# Reading a minibinder interface on a PIN domain

A tyrosine, with its broad aromatic ring and polar tip, sits on one helix of our target, a PIN domain-containing protein from the Parcubacteria group. Facing it is a helical minibinder of 64 residues.

Target sequence: MSYLLDSNILIDFLNGHKETYAWVADQRKAGSILKISFVSRIEVLSLSELKDSQIKQIEDFLNTFDMNPFVSLDILGTAAALRRKKLLTLGDATIAATAIVGRMTLVTNDKKMLKVAKELVPVLSV

Starting binder: ESPAEKFIKMAKEYGIDVEEAREMLKEMEKIIKEVGDPSDYGFFPAFFRLAKLAAKKEKEEEKQ

All structures and binding outcomes here come from computation, and none has been measured. Each variant is built on the working design, the best so far, and compared with it.

## Ala51 to Arg

Problem: Binder Ala51, in helix 3, rests against target Gln54. What does arginine do here?

Solution: The variant is predicted to bind more weakly and is set aside. It has no reliable modelled pose, so crowding by the longer side chain is only a guess.

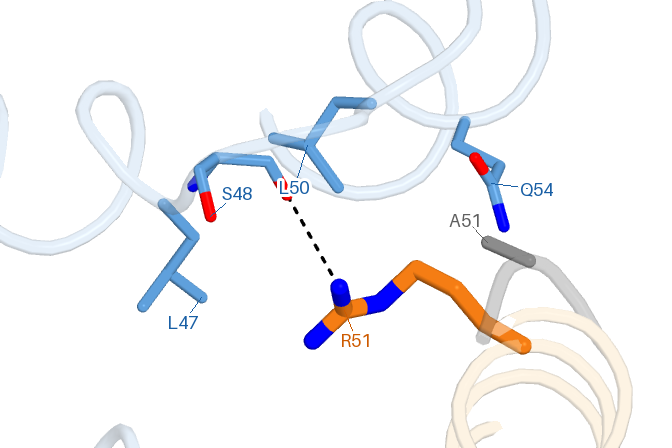
Binder Ala51 to Arg near target Leu47, Ser48, Leu50 and Gln54, with the old side chain gray, the new one orange and target residues blue. Dashes in these pictures mark polar contacts in a single prediction; some don't hold up in repeat predictions, and the text doesn't count them.

## Met10 to Arg

Problem: Binder Met10, in helix 1, lies against target Gln57. How does arginine compare?

Solution: This substitution is predicted to be harmful, so methionine stays. The binder cannot be placed with confidence; perhaps a charge suits this spot less than a nonpolar chain.

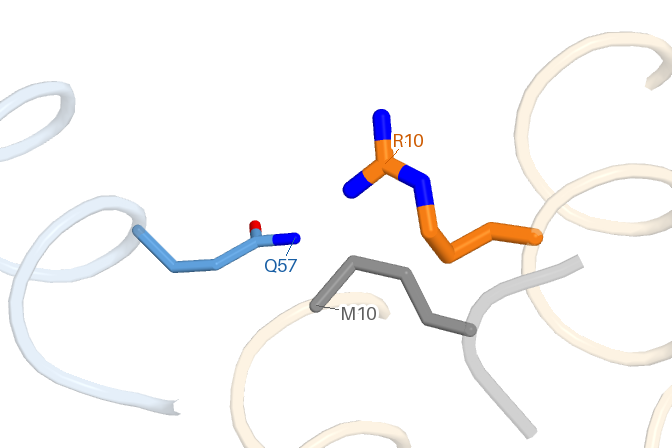
Binder Met10 to Arg beside target Gln57.

## Ile31 to Met

Problem: Binder Ile31, in helix 2, contacts target Tyr21. What follows from swapping it for methionine?

Solution: The variant is predicted to bind more tightly and becomes the working design. Met31 reaches target Gly16 as well as Tyr21, which also gains a hydrogen bond from the binder's Gly42 backbone and contact with binder Pro45. A flexible, unbranched chain probably lets the binder settle better around the ring.

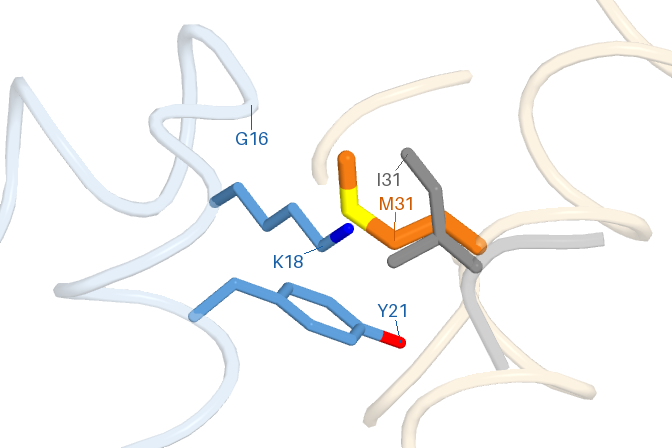
Binder Ile31 to Met with target Gly16, Lys18 and Tyr21.

## Ala54 to Arg

Problem: Binder Ala54, in helix 3, only grazes target Gln54. What happens with arginine?

Solution: Weaker binding is predicted, and alanine is kept. Arg54 finds no lasting partner. Elsewhere some contacts form while others vanish, including that of binder Phe48 with target Ile58, so the cause is unclear.

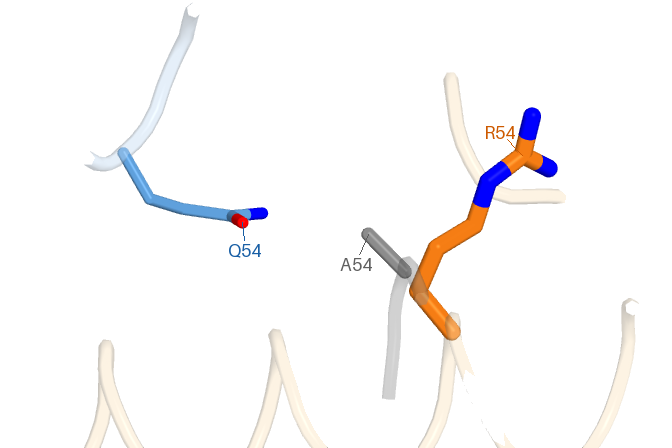
Binder Ala54 to Arg near target Gln54.

## Phe48 to Trp

Problem: Binder Phe48, in helix 3, nestles among target Leu14, Leu47, Leu50 and Ile58. Does tryptophan change the picture?

Solution: The substitution is predicted to be harmless, with no clear gain, so phenylalanine remains. Trp48 keeps those neighbours and hydrogen bonds to target Asn15. Either ring apparently covers this hydrophobic patch adequately.

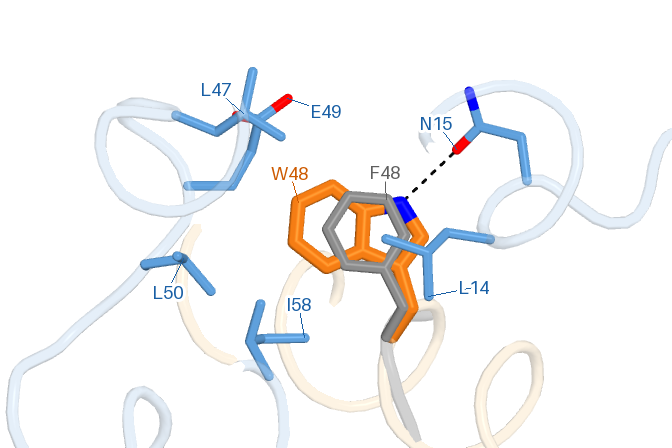
Binder Phe48 to Trp among target Leu14, Asn15, Leu47, Glu49, Leu50 and Ile58.

## Gly42 to Ala and Phe44 to Met

Problem: In binder helix 3, the Gly42 backbone hydrogen bonds to target Tyr21, while Phe44 meets target Asp60 and Phe61. What do alanine at 42 and methionine at 44 do together?

Solution: The pair is predicted to be helpful, and both are carried forward. Ala42 preserves the backbone bond. Met44 leaves Asp60, keeps Phe61 and reaches target Leu14, Gln57 and Ile58. Alanine may steady the helix and methionine may fit the hydrophobic surface better, but their contributions cannot be separated.

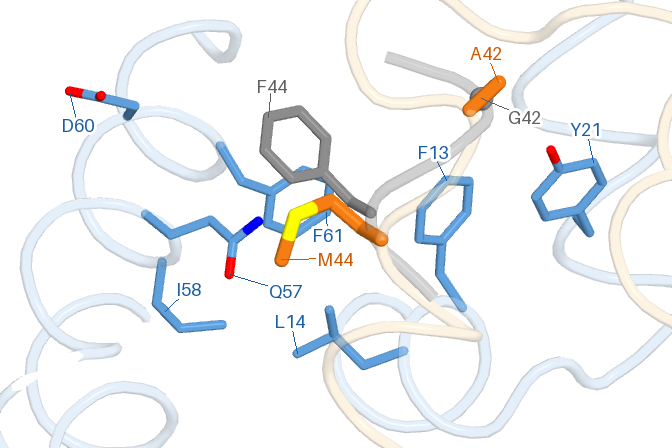
Binder Gly42 to Ala and Phe44 to Met with target Phe13, Leu14, Tyr21, Gln57, Ile58, Asp60 and Phe61.

## Tyr14 to Asn and Phe47 to Ala

Problem: Binder Tyr14, in helix 1, contacts target Lys51 and Gln54 and hydrogen bonds to Ser53. Binder Phe47, in helix 3, leans on target Gln57, its backbone bonded to Gln54. What if they become asparagine and alanine, respectively?

Solution: The variant is predicted to bind far more weakly and is dropped. Both new side chains merely brush the target, and the hydrogen bonds from these positions disappear. Lost aromatic surface is a likely cause, though either substitution could be responsible.

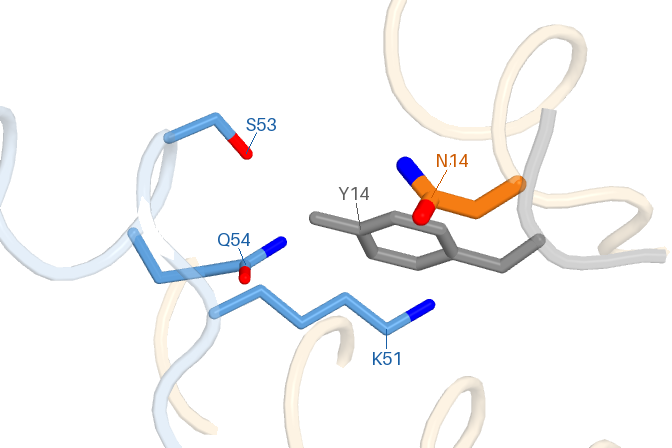
Binder Tyr14 to Asn near target Lys51, Ser53 and Gln54.

## Ile32 to Pro and Glu58 to Lys

Problem: Binder Ile32, in helix 2, skims target Tyr21, and binder Glu58, in helix 3, forms a salt bridge with target Lys51. How do proline at 32 and lysine at 58 fare?

Solution: Predicted binding is much weaker, and neither is kept. No trustworthy pose emerges. Proline could disrupt its helix, and lysine could repel target Lys51, but the pair cannot tell us which matters.

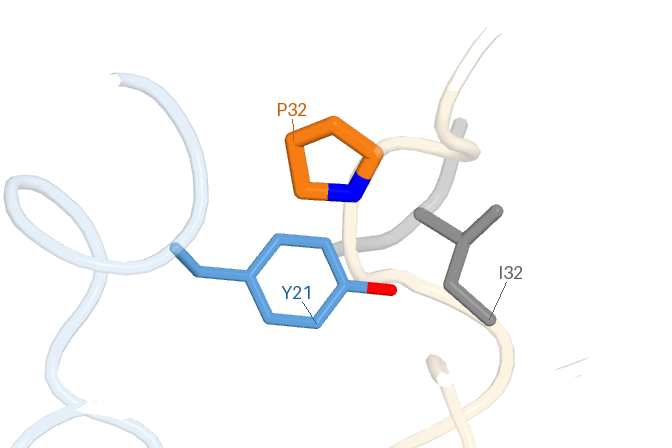
Binder Ile32 to Pro near target Tyr21.

## Met28 to Asp

Problem: Binder Met28, in helix 2, presses on target Tyr21. What is the effect of aspartate?

Solution: The substitution is predicted to be very harmful, so Met28 stays. Asp28 holds no steady contact with the target, although binder Ile32 now meets Tyr21. A short, charged side chain probably cannot replace methionine's nonpolar reach toward the ring.

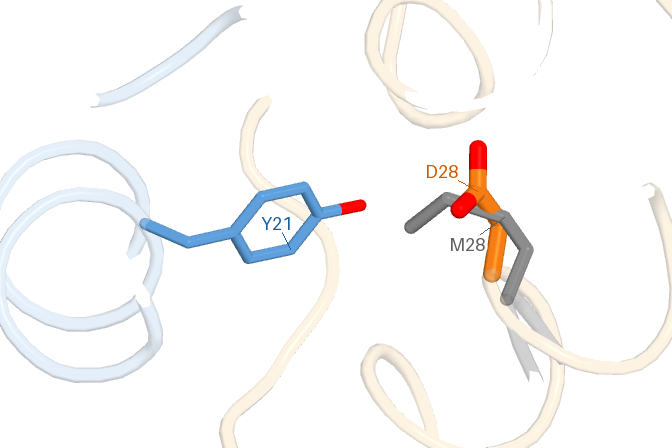
Binder Met28 to Asp beside target Tyr21.

## Tyr41 to Ile

Problem: Binder Tyr41, in the loop before helix 3, touches target Asp60, Phe61 and Thr64. What does isoleucine make of this spot?

Solution: The variant is predicted to bind far more tightly and takes over as the working design. Ile41 keeps Phe61 and Thr64 and trades Asp60 for target Phe13 and Arg28. Binder Asp40 gains a salt bridge with Arg28, while the bridge from binder Glu34 to target Lys18 is lost. A compact hydrophobic side chain seems to fit better by the target's phenylalanines, perhaps drawing the loop into place.

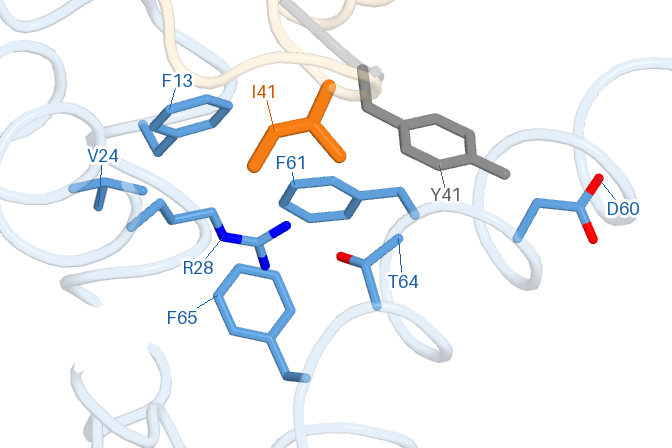
Binder Tyr41 to Ile among target Phe13, Val24, Arg28, Asp60, Phe61, Thr64 and Phe65.

## Lys6 to Leu

Problem: Binder Lys6, in helix 1, has only glancing contact with target Gln57. What does leucine bring?

Solution: Predicted binding is essentially unchanged, and lysine is retained. Leu6 is just as marginal, suggesting that this position contributes little directly.

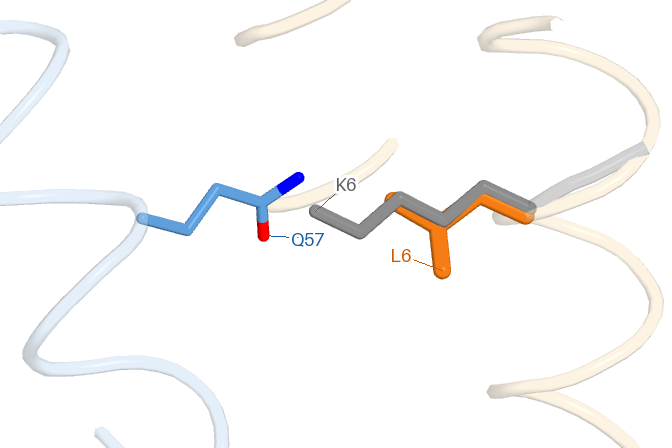
Binder Lys6 to Leu near target Gln57.

## Met31 to Ile

Problem: Binder Met31 now spans target Gly16, Lys18 and Tyr21. With its surroundings altered, how does the original isoleucine perform?

Solution: The reversal is predicted to bind more weakly, so methionine stays. Ile31 touches only Tyr21. This agrees with the earlier comparison and suggests that methionine's reach matters in both settings.

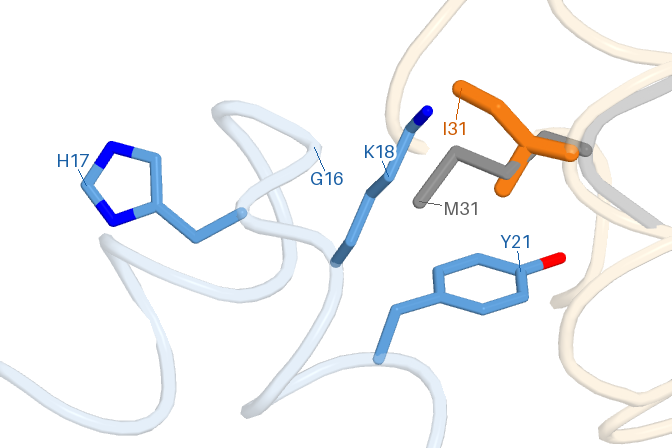
Binder Met31 to Ile with target Gly16, His17, Lys18 and Tyr21.

## Tyr14 to Glu

Problem: Binder Tyr14 now rests on target Gln54 and hydrogen bonds to it, with target Lys51 nearby. What happens with glutamate?

Solution: Much weaker binding is predicted, and tyrosine is kept. Glu14 forms a salt bridge with Lys51 but gives up Gln54, and binder Pro38 loses target Phe13, Tyr21 and Ala25. An exposed charge pair apparently cannot replace the ring, which may help seat the whole binder.

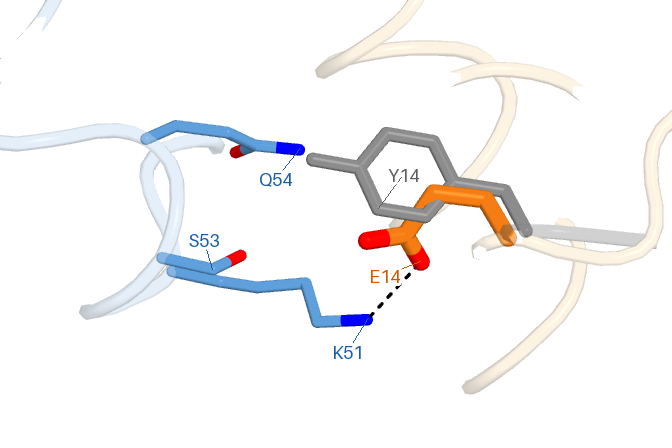
Binder Tyr14 to Glu near target Lys51, Ser53 and Gln54.

## Gly36 to Leu and Met44 to Ile

Problem: Binder Gly36, in the loop, lightly touches target Tyr21 and Ala25, while binder Met44 contacts target Leu14, Gln57 and Phe61. What do leucine at 36 and isoleucine at 44 do?

Solution: Together they are predicted to be very harmful and are discarded. With no dependable pose, explanations are tentative: the loop may need glycine's backbone freedom, or branched isoleucine may fit poorly where methionine lay.

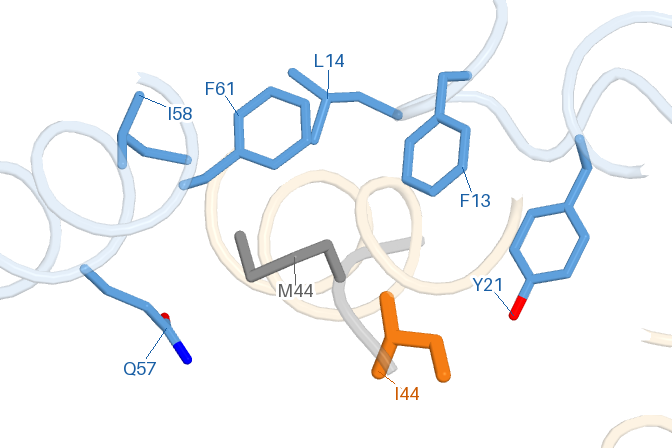
Binder Met44 to Ile, laid onto the earlier design's pose, with target Phe13, Leu14, Tyr21, Gln57, Ile58 and Phe61.

## Lys6 to Arg and Ile32 to Leu

Problem: Binder Lys6 and Ile32 only brush target Gln57 and Tyr21, respectively. What follows from arginine at 6 and leucine at 32?

Solution: The variant is predicted to bind more weakly and is not adopted. Both positions remain marginal, and binder Glu34 and Val35 even regain contacts with target Lys18 and Tyr21. The contacts do not explain this result.

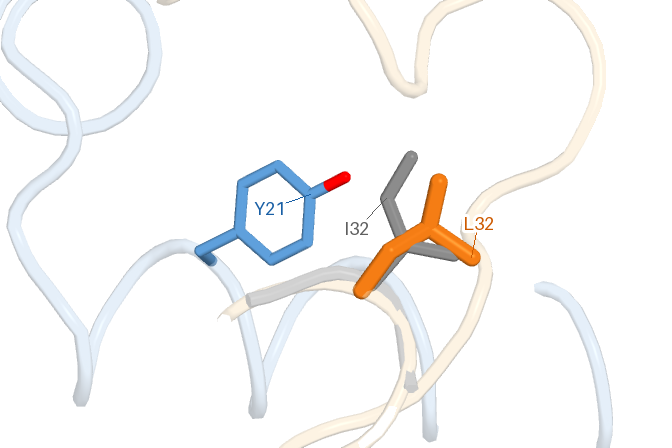
Binder Ile32 to Leu near target Tyr21.

## Phe48 to Tyr

Problem: Binder Phe48 now sits against target Leu14, Asn15, Leu47 and Leu50. What difference does tyrosine's hydroxyl make?

Solution: The substitution is predicted to be neutral, and phenylalanine stays. Tyr48 keeps those contacts and hydrogen bonds to target Glu49. As with tryptophan, the added bond may only replace one with water.

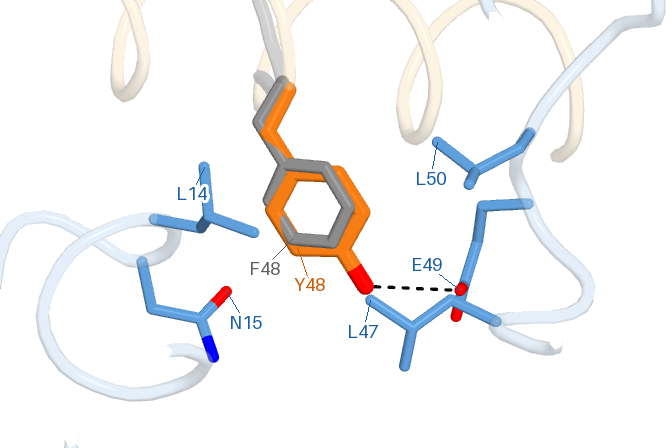
Binder Phe48 to Tyr among target Leu14, Asn15, Leu47, Glu49 and Leu50.

## What this target wants from a binder

The best design combines Ile31 to Met, Tyr41 to Ile, Gly42 to Ala and Phe44 to Met. It has a confidently modelled interface and is predicted to bind far more tightly than the start.

Final binder: ESPAEKFIKMAKEYGIDVEEAREMLKEMEKMIKEVGDPSDIAFMPAFFRLAKLAAKKEKEEEKQ

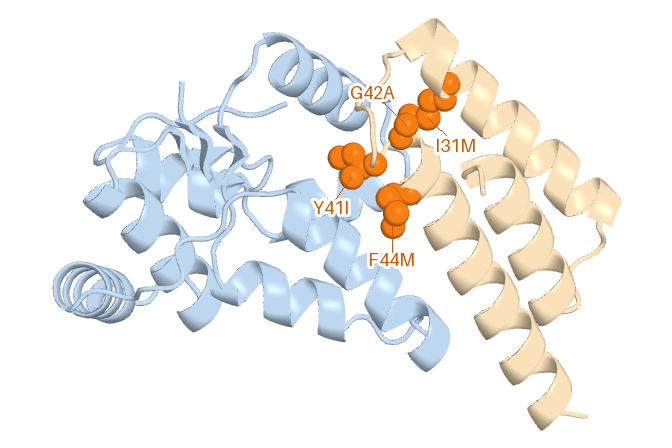
The whole final complex, with the target pale blue, the binder pale orange and side chains that differ from the start as orange spheres.

The predictions favor surrounding target Tyr21 with nonpolar groups: binder methionines at 28 and 31, supported by Pro38, Pro45 and a backbone hydrogen bond from Ala42. Beside target Phe13 and Phe61, they favor compact isoleucine at binder position 41, with Met44 nearby, although that methionine was favored only together with Ala42. The target's leucine patch accepts any of the tested aromatics at binder position 48, and target Gln54 is best met by binder Tyr14. At the edges, binder Asp40 and Glu58 pair with target Arg28 and Lys51, and binder Lys52 hydrogen bonds to target Asn15.

The predictions disfavor acidic replacements at binder positions 14 and 28, and arginine at 10, 51 or 54. Helix-breaking proline, charge reversal at 58 and bulk at Gly36 deserve caution, though each appears only in a paired variant. Overall, they favor well-fitted hydrophobic contact over an extra hydrogen bond or salt bridge.